# Shaping a minibinder against the phosphatase KdsC

The target is the bacterial 3-deoxy-D-manno-octulosonate 8-phosphate phosphatase KdsC.

Target sequence: MAKHSTDLPSNSGLSNASKVQLLLLDCDGVLTDGGVTWTENGIEQKTFHIRDGLGIKLWQRAGFQVGIVTGRSSQVVKWRATELSIDFVKQGIGDKVAAVSELITSCNLDWESVAYIGDDLPDLPVIRRVGFGVAVADACLEVQEASDFTTQLPGGKGAVRETVEVLLRSRGWWKNLIEQYQGNGIA

Starting binder sequence: RTENDRRRDAIAELLAQFRQALRDGDPEKAQITGVRTKILAIQIIETLSSEGRSRVAGALFEALAALNNGDIRAIALMERNLDLVAQ

Structure prediction before any mutation:
Amino acid sequence: MAKHSTDLPSNSGLSNASKVQLLLLDCDGVLTDGGVTWTENGIEQKTFHIRDGLGIKLWQRAGFQVGIVTGRSSQVVKWRATELSIDFVKQGIGDKVAAVSELITSCNLDWESVAYIGDDLPDLPVIRRVGFGVAVADACLEVQEASDFTTQLPGGKGAVRETVEVLLRSRGWWKNLIEQYQGNGIA
Amino acid sequence: RTENDRRRDAIAELLAQFRQALRDGDPEKAQITGVRTKILAIQIIETLSSEGRSRVAGALFEALAALNNGDIRAIALMERNLDLVAQ
Repeated sequence: MAKHSTDLPSNSGLSNASKVQLLLLDCDGVLTDGGVTWTENGIEQKTFHIRDGLGIKLWQRAGFQVGIVTGRSSQVVKWRATELSIDFVKQGIGDKVAAVSELITSCNLDWESVAYIGDDLPDLPVIRRVGFGVAVADACLEVQEASDFTTQLPGGKGAVRETVEVLLRSRGWWKNLIEQYQGNGIA
Repeated sequence: RTENDRRRDAIAELLAQFRQALRDGDPEKAQITGVRTKILAIQIIETLSSEGRSRVAGALFEALAALNNGDIRAIALMERNLDLVAQ
């Protein structure tokens, strides 16, 4: 039902979302819209969404971790990850399940504590393993069907921010985290 | 001896390792020890009642932010939060 859902996850999905401590992201098609852009000088470009940046910062402010797991290698991804202080960056990965398994072992986490946002078939094995699998709105059908939640926003257009909001709301921490932006008008 | 007592003991050791990593200029070790500390701290917080979680929420976010930044103040901030939880 991933394509049809515009609401928060079901009760079982909310239970899974509330256990997540590590958010893992594919880059192309998740942080970006999946476009491959070349300049006339042969320089690859990527466009990231500003709201995903704040979403990632809010996730980290809550004490949780975020990582990028991508099959491609890109200096642009490294610069974005540095800008956002991304906790883990795994580029050039052929076996995403193995990379994630190693990472969660180093953190003393299990698969239940992991959320993964994907868009295409290479993400499917990881999505099937994690406690909270997420498909972006424009993900392929197989990824949507395997996921616990499908975003309303597509990759590169705020899907990561949307997922962070779901994760933080499932724990009841969203209101406290955005307090600073409300100017204490909530009192 | 509770599971949270074991988690607190592990946090104390991780904070010592975090402090040493900062003194050694070892950012990779500071990062992973900080991450493990945050994981355990959140596990403790999630065993609390809704009232208990509300009581420590602001101080916890400050301590976790300091860990994210590699800030030595994270040690005292985290110890204070664990003391509040223990009461």

All structures here, and the effect of every sequence change, are computed predictions rather than measurements.

## The target-facing side of helix 2

What happens when p.Val35Met and p.Glu46Gly enter the binder's second helix together? The mutant scores far below the starting design. Val35 originally rests against the target's Gln65 and Cys107, and Glu46 forms a salt bridge with its Arg171, but the mutant cannot be placed reliably. A longer side chain at 35, the lost charge or glycine's tendency to loosen helices could each be responsible.

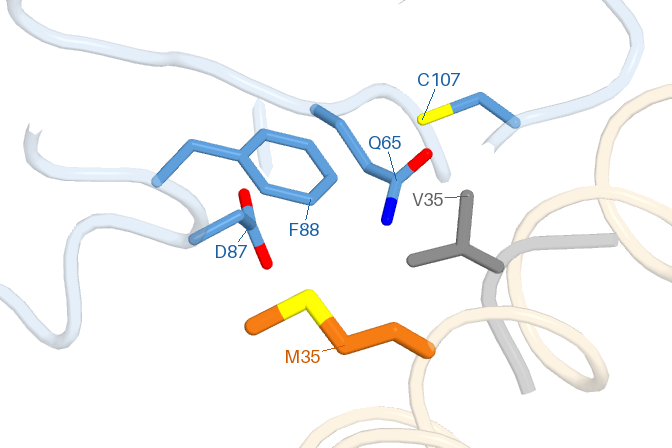
The replacement p.Val35Met, with the old side chain gray, the new one orange, and target Gln65, Phe88 and Cys107 blue. Here and below, any dashes link polar atoms that lie close in one sampled model; the text counts only contacts that most of the models share.

How does p.Ile39His fare, one turn along from position 35? It underperforms badly in silico. Isoleucine sits among the target's Gln21, Cys107 and Leu109, whereas histidine leaves the binding arrangement uncertain. A polar ring probably suits this partly hydrophobic patch poorly.

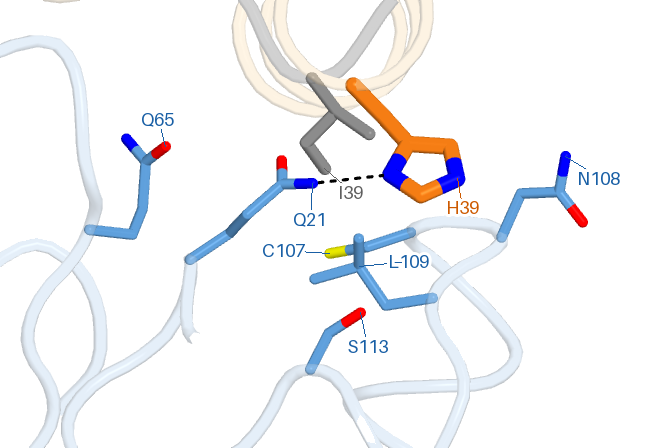
The replacement p.Ile39His, with target Gln21, Cys107 and Leu109.

What does p.Arg36Phe do? This mutant also falls far below the start, which remains the running best. Arg36 donates a hydrogen bond to the backbone of target Ser106 and lies against Asn108. Phenylalanine's side chain cannot make that bond, which may be why no dependable complex emerges.

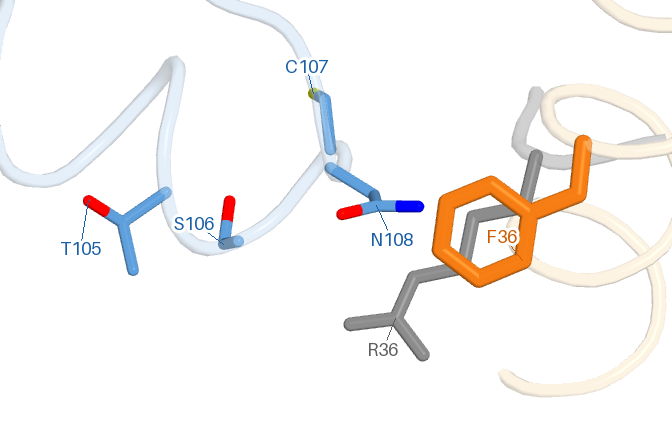
The replacement p.Arg36Phe, with target Ser106, Cys107 and Asn108.

And the pair p.Gln31Lys and p.Val35Ile? It outperforms the start in silico by a wide margin and becomes the running best. Lys31 keeps glutamine's hydrogen bond to the backbone of target Asp87 and also leans on that acidic residue. Ile35 retains valine's partners and reaches target Phe88 as well. Farther away, binder Glu46 gains a hydrogen bond to target Trp173, and binder Arg53 to the backbone of target Arg171. Complementary charge and fuller packing may both help, but neither replacement can be credited alone.

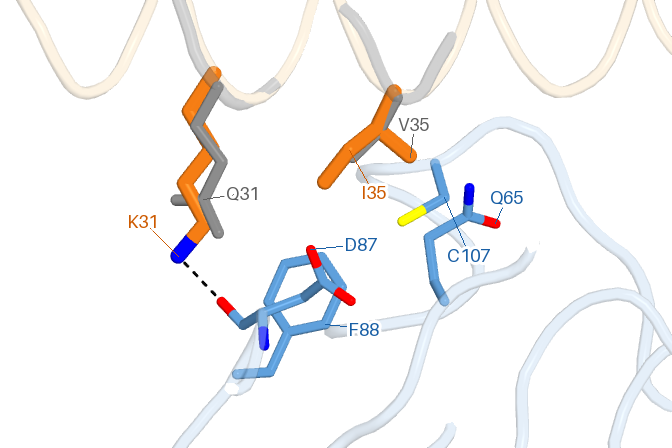
The replacements p.Gln31Lys and p.Val35Ile, with target Gln65, Asp87, Phe88 and Cys107.

What if position 35 grows further, with p.Ile35Tyr? The result lands far below the running best. Where isoleucine fits against target Gln65, Phe88 and Cys107, tyrosine yields no trustworthy arrangement. The site seems to have room for a small branched side chain but not a large ring.

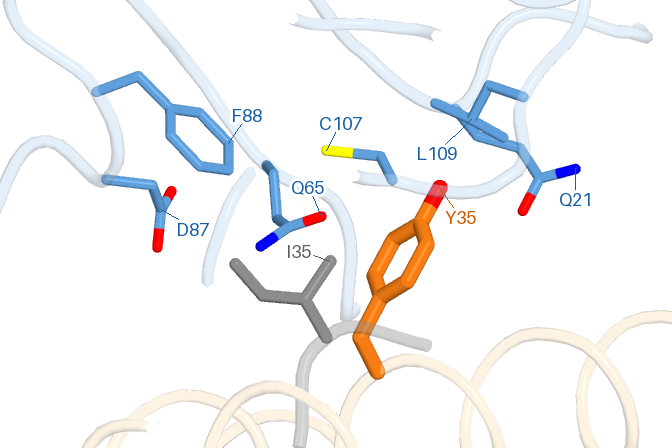
The replacement p.Ile35Tyr, with target Gln65, Phe88 and Cys107.

## Helix 3 and the target loop at Gly63

How does the binder's third helix respond to p.Leu64Val? The mutant scores far above the running best and takes its place. Leucine touches target Gly63, while valine also meets target Arg61. Binder Phe61 picks up target Ala62, and binder Asn68 bonds to the backbone of target Gln60, although helix 2 gives up some contacts with target Cys107 and Trp173. The shorter side chain plausibly lets helix 3 settle closer to the loop.

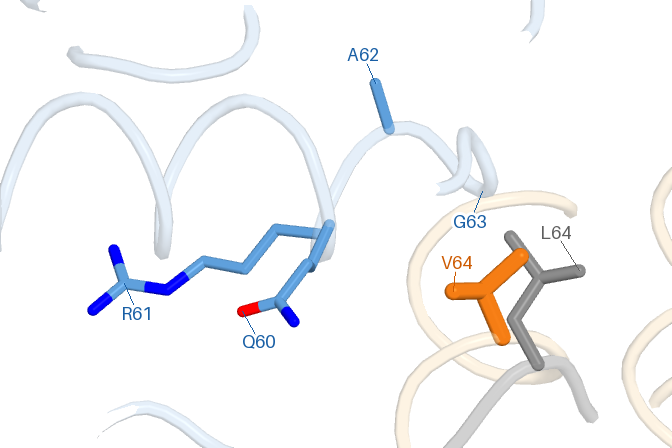
The replacement p.Leu64Val, with target Gln60, Arg61, Ala62 and Gly63.

What about p.Val64Lys at the same spot? In silico it underperforms heavily, so valine stays. Lysine still touches target Gly63 and adds a hydrogen bond to the backbone of Ala62. However, binder Leu60 and Phe61 lose target Trp173, and binder Asn68 loses its backbone bond. Accommodating a long, charged side chain apparently costs more than the new bond returns.

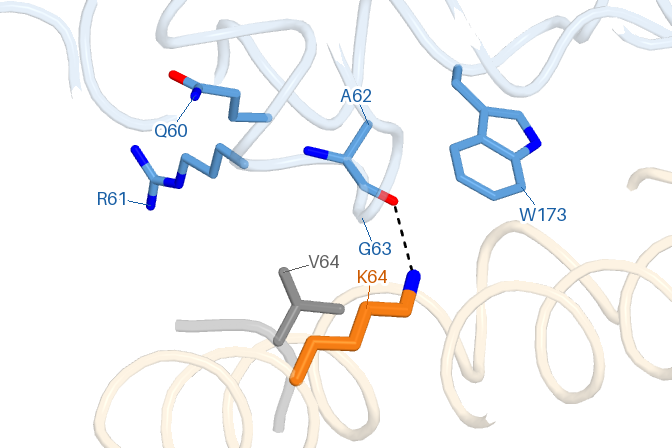
The replacement p.Val64Lys, with target Gln60, Ala62, Gly63 and Trp173.

## Helix 2 around target Cys107

Where does p.Ile35Tyr land when combined with p.Arg36Asn? Far below the running best. Beforehand, Ile35 contacts target Gln65, Asp87 and Phe88, while Arg36 has no consistent partner. Afterwards the binder's placement is uncertain. Tyrosine alone was already damaging, so this mutant says little about asparagine.

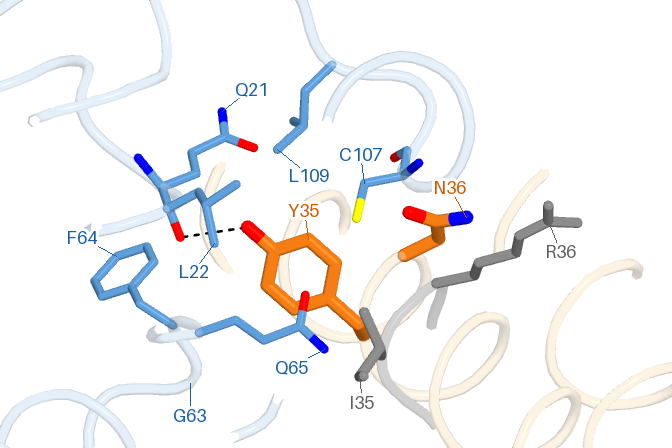
The replacements p.Ile35Tyr and p.Arg36Asn, with target Gln65, Cys107 and Leu109.

What comes of exchanging isomers with p.Ile39Leu? The mutant scores about level with the running best and is not kept. Leucine holds on to target Leu109 and trades Gln65 and Cys107 for Gln21. Set beside the histidine result, this suggests that aliphatic character matters more here than exact branching.

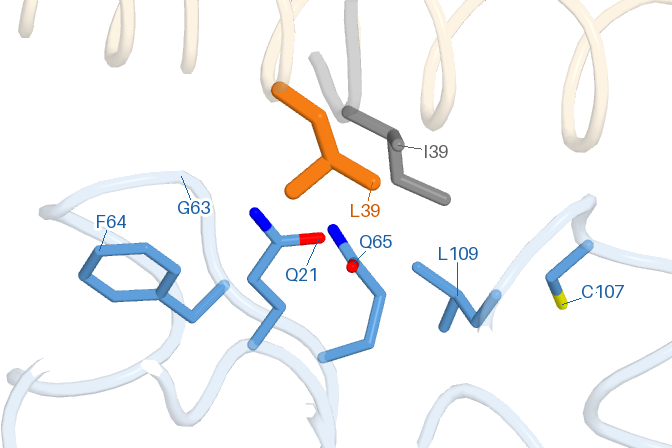
The replacement p.Ile39Leu, with target Gln21, Gln65, Cys107 and Leu109.

How do p.Arg36Met and p.Ile45Glu perform together? They underperform the running best in silico. Methionine lies against target Cys107, where arginine had no steady contact, and Glu45 only grazes target Trp173, as isoleucine did. These contacts do not explain the drop. Removing a positive charge or putting a carboxylate near an aromatic ring might contribute.

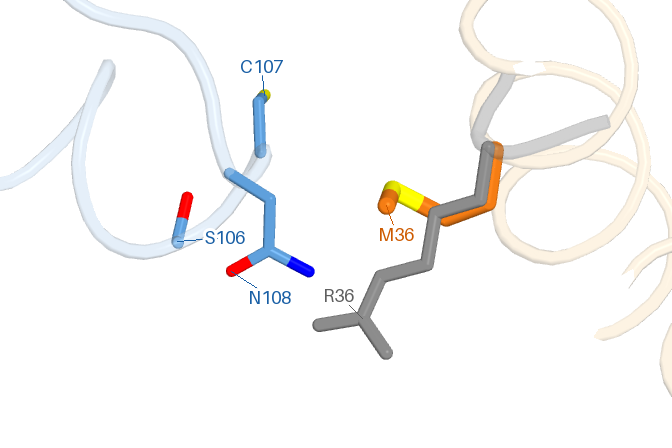
The replacement p.Arg36Met, with target Ser106, Cys107 and Asn108.

## From target Gln60 to Trp173

What is the effect of p.Asn68Asp in helix 3? The outcome is essentially unchanged, and asparagine stays. Its hydrogen bond to the backbone of target Gln60 disappears, as aspartate only brushes that residue, while binder Ala57 gains contact with target Trp173. The bond appears dispensable or easily offset.

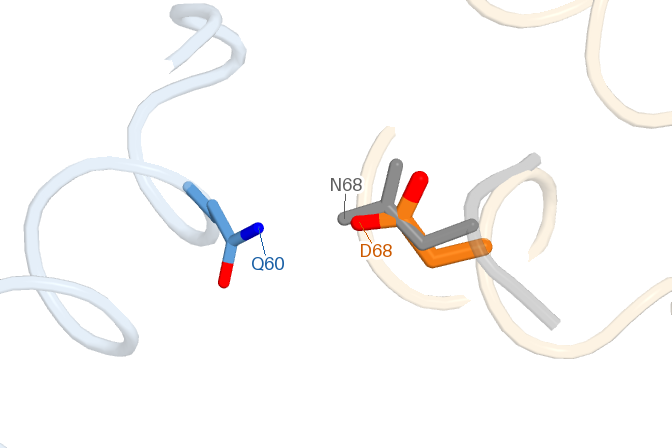
The replacement p.Asn68Asp, with target Gln60.

Back in helix 2, how does p.Ile42Met compare? It roughly ties with the running best and is set aside. Methionine keeps isoleucine's contacts with target Gln21, Phe64 and Trp173 but loses Gly63. A flexible hydrophobic chain seems to cover this surface about as well as a branched one.

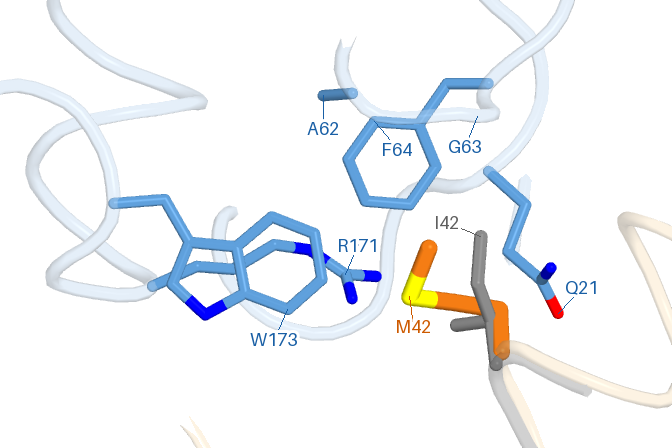
The replacement p.Ile42Met, with target Gln21, Gly63, Phe64 and Trp173.

What follows from p.Ile45Val, a turn farther on? This mutant scores above the running best and is carried forward. Isoleucine only skims target Trp173, whereas valine sits against it. Along the helix, binder Ile32, Ile35 and Ile39 gain contacts with target Phe88, Cys107 and Gln21, respectively. Trimming the side chain may let the whole helix seat more snugly.

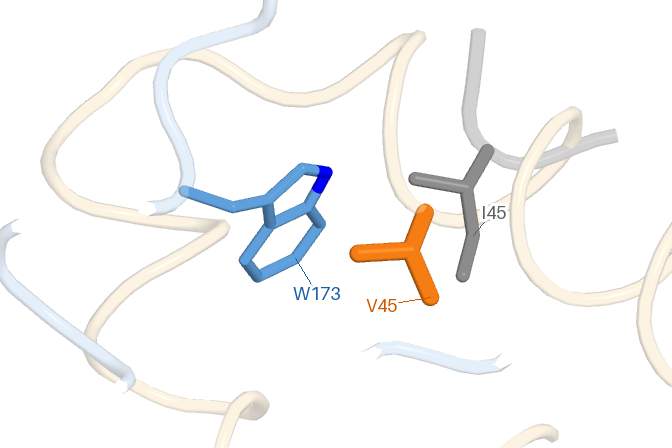
The replacement p.Ile45Val, with target Trp173.

What does the same trim do as p.Ile42Val? It makes no appreciable difference, and Ile42 remains. Both side chains touch target Gly63 and Phe64, with some reshuffling of neighbouring contacts. As with methionine, the position appears tolerant of hydrophobic residues of different sizes.

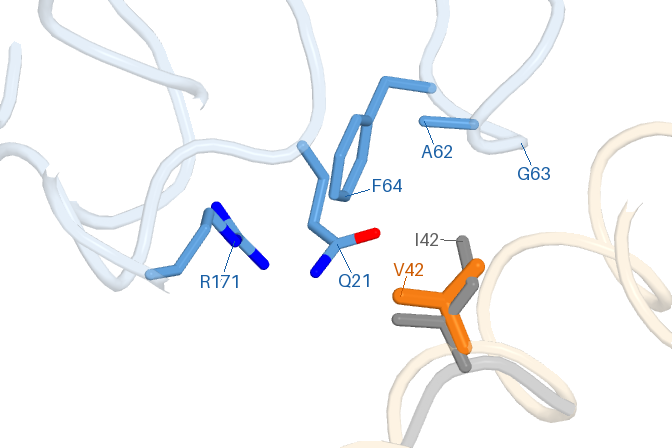
The replacement p.Ile42Val, with target Gly63 and Phe64.

## The target backbone at Ser106

How does p.Arg36Asn behave on its own? It scores below the running best, so arginine is retained. Arg36 here bonds to the backbone of target Ser106, while the shorter asparagine scarcely reaches Cys107. The packing that binder Ile32, Ile35 and Ile39 gained alongside Val45 is also lost, though other contacts form. Arginine's reach probably helps hold this part of the helix in position.

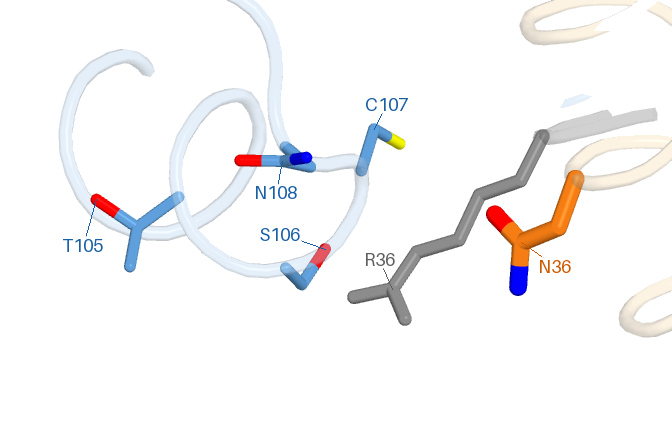
The replacement p.Arg36Asn, with target Ser106, Cys107 and Asn108.

## The interface as a whole

The overall best design carries p.Gln31Lys, p.Val35Ile, p.Ile45Val and p.Leu64Val. It far outperforms the start in silico, and its interface is predicted with confidence.

Final binder sequence: RTENDRRRDAIAELLAQFRQALRDGDPEKAKITGIRTKILAIQIVETLSSEGRSRVAGALFEAVAALNNGDIRAIALMERNLDLVAQ

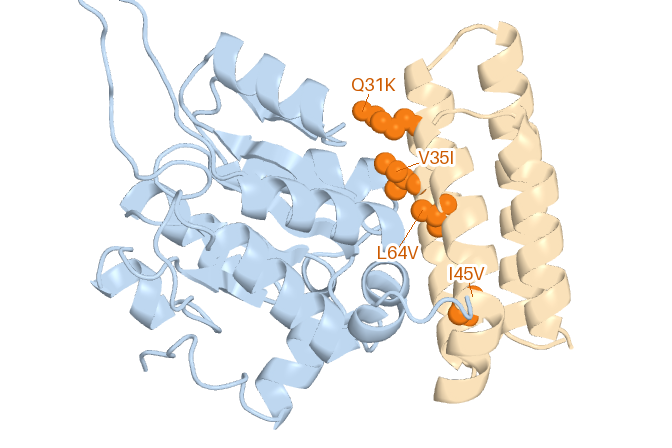
The final complex, with the target pale blue, the binder pale orange and the side chains that differ from the start as orange spheres.

Against KdsC, the predictions favor an aliphatic stripe along binder helix 2. It has isoleucine at 35 beside target Phe88, isoleucine or leucine at 39 against target Leu109, isoleucine, methionine or valine at 42, and valine at 45 on target Trp173. Polar binder residues flank the stripe: Lys31 and Arg36 bond to the target backbone, and Glu46 pairs with target Arg171, although of these only Arg36 is tested alone. On helix 3, the predictions favor a compact valine at 64 beside target Gly63, with binder Leu60 and Phe61 resting on target Trp173.

They disfavor tyrosine at 35, histidine at 39, lysine at 64, and phenylalanine or asparagine at 36. Methionine at 35 with glycine at 46, and methionine at 36 with glutamate at 45, are disfavored as pairs. In these models, a side chain that lets its neighbours pack well can be worth more than added bulk or an extra hydrogen bond.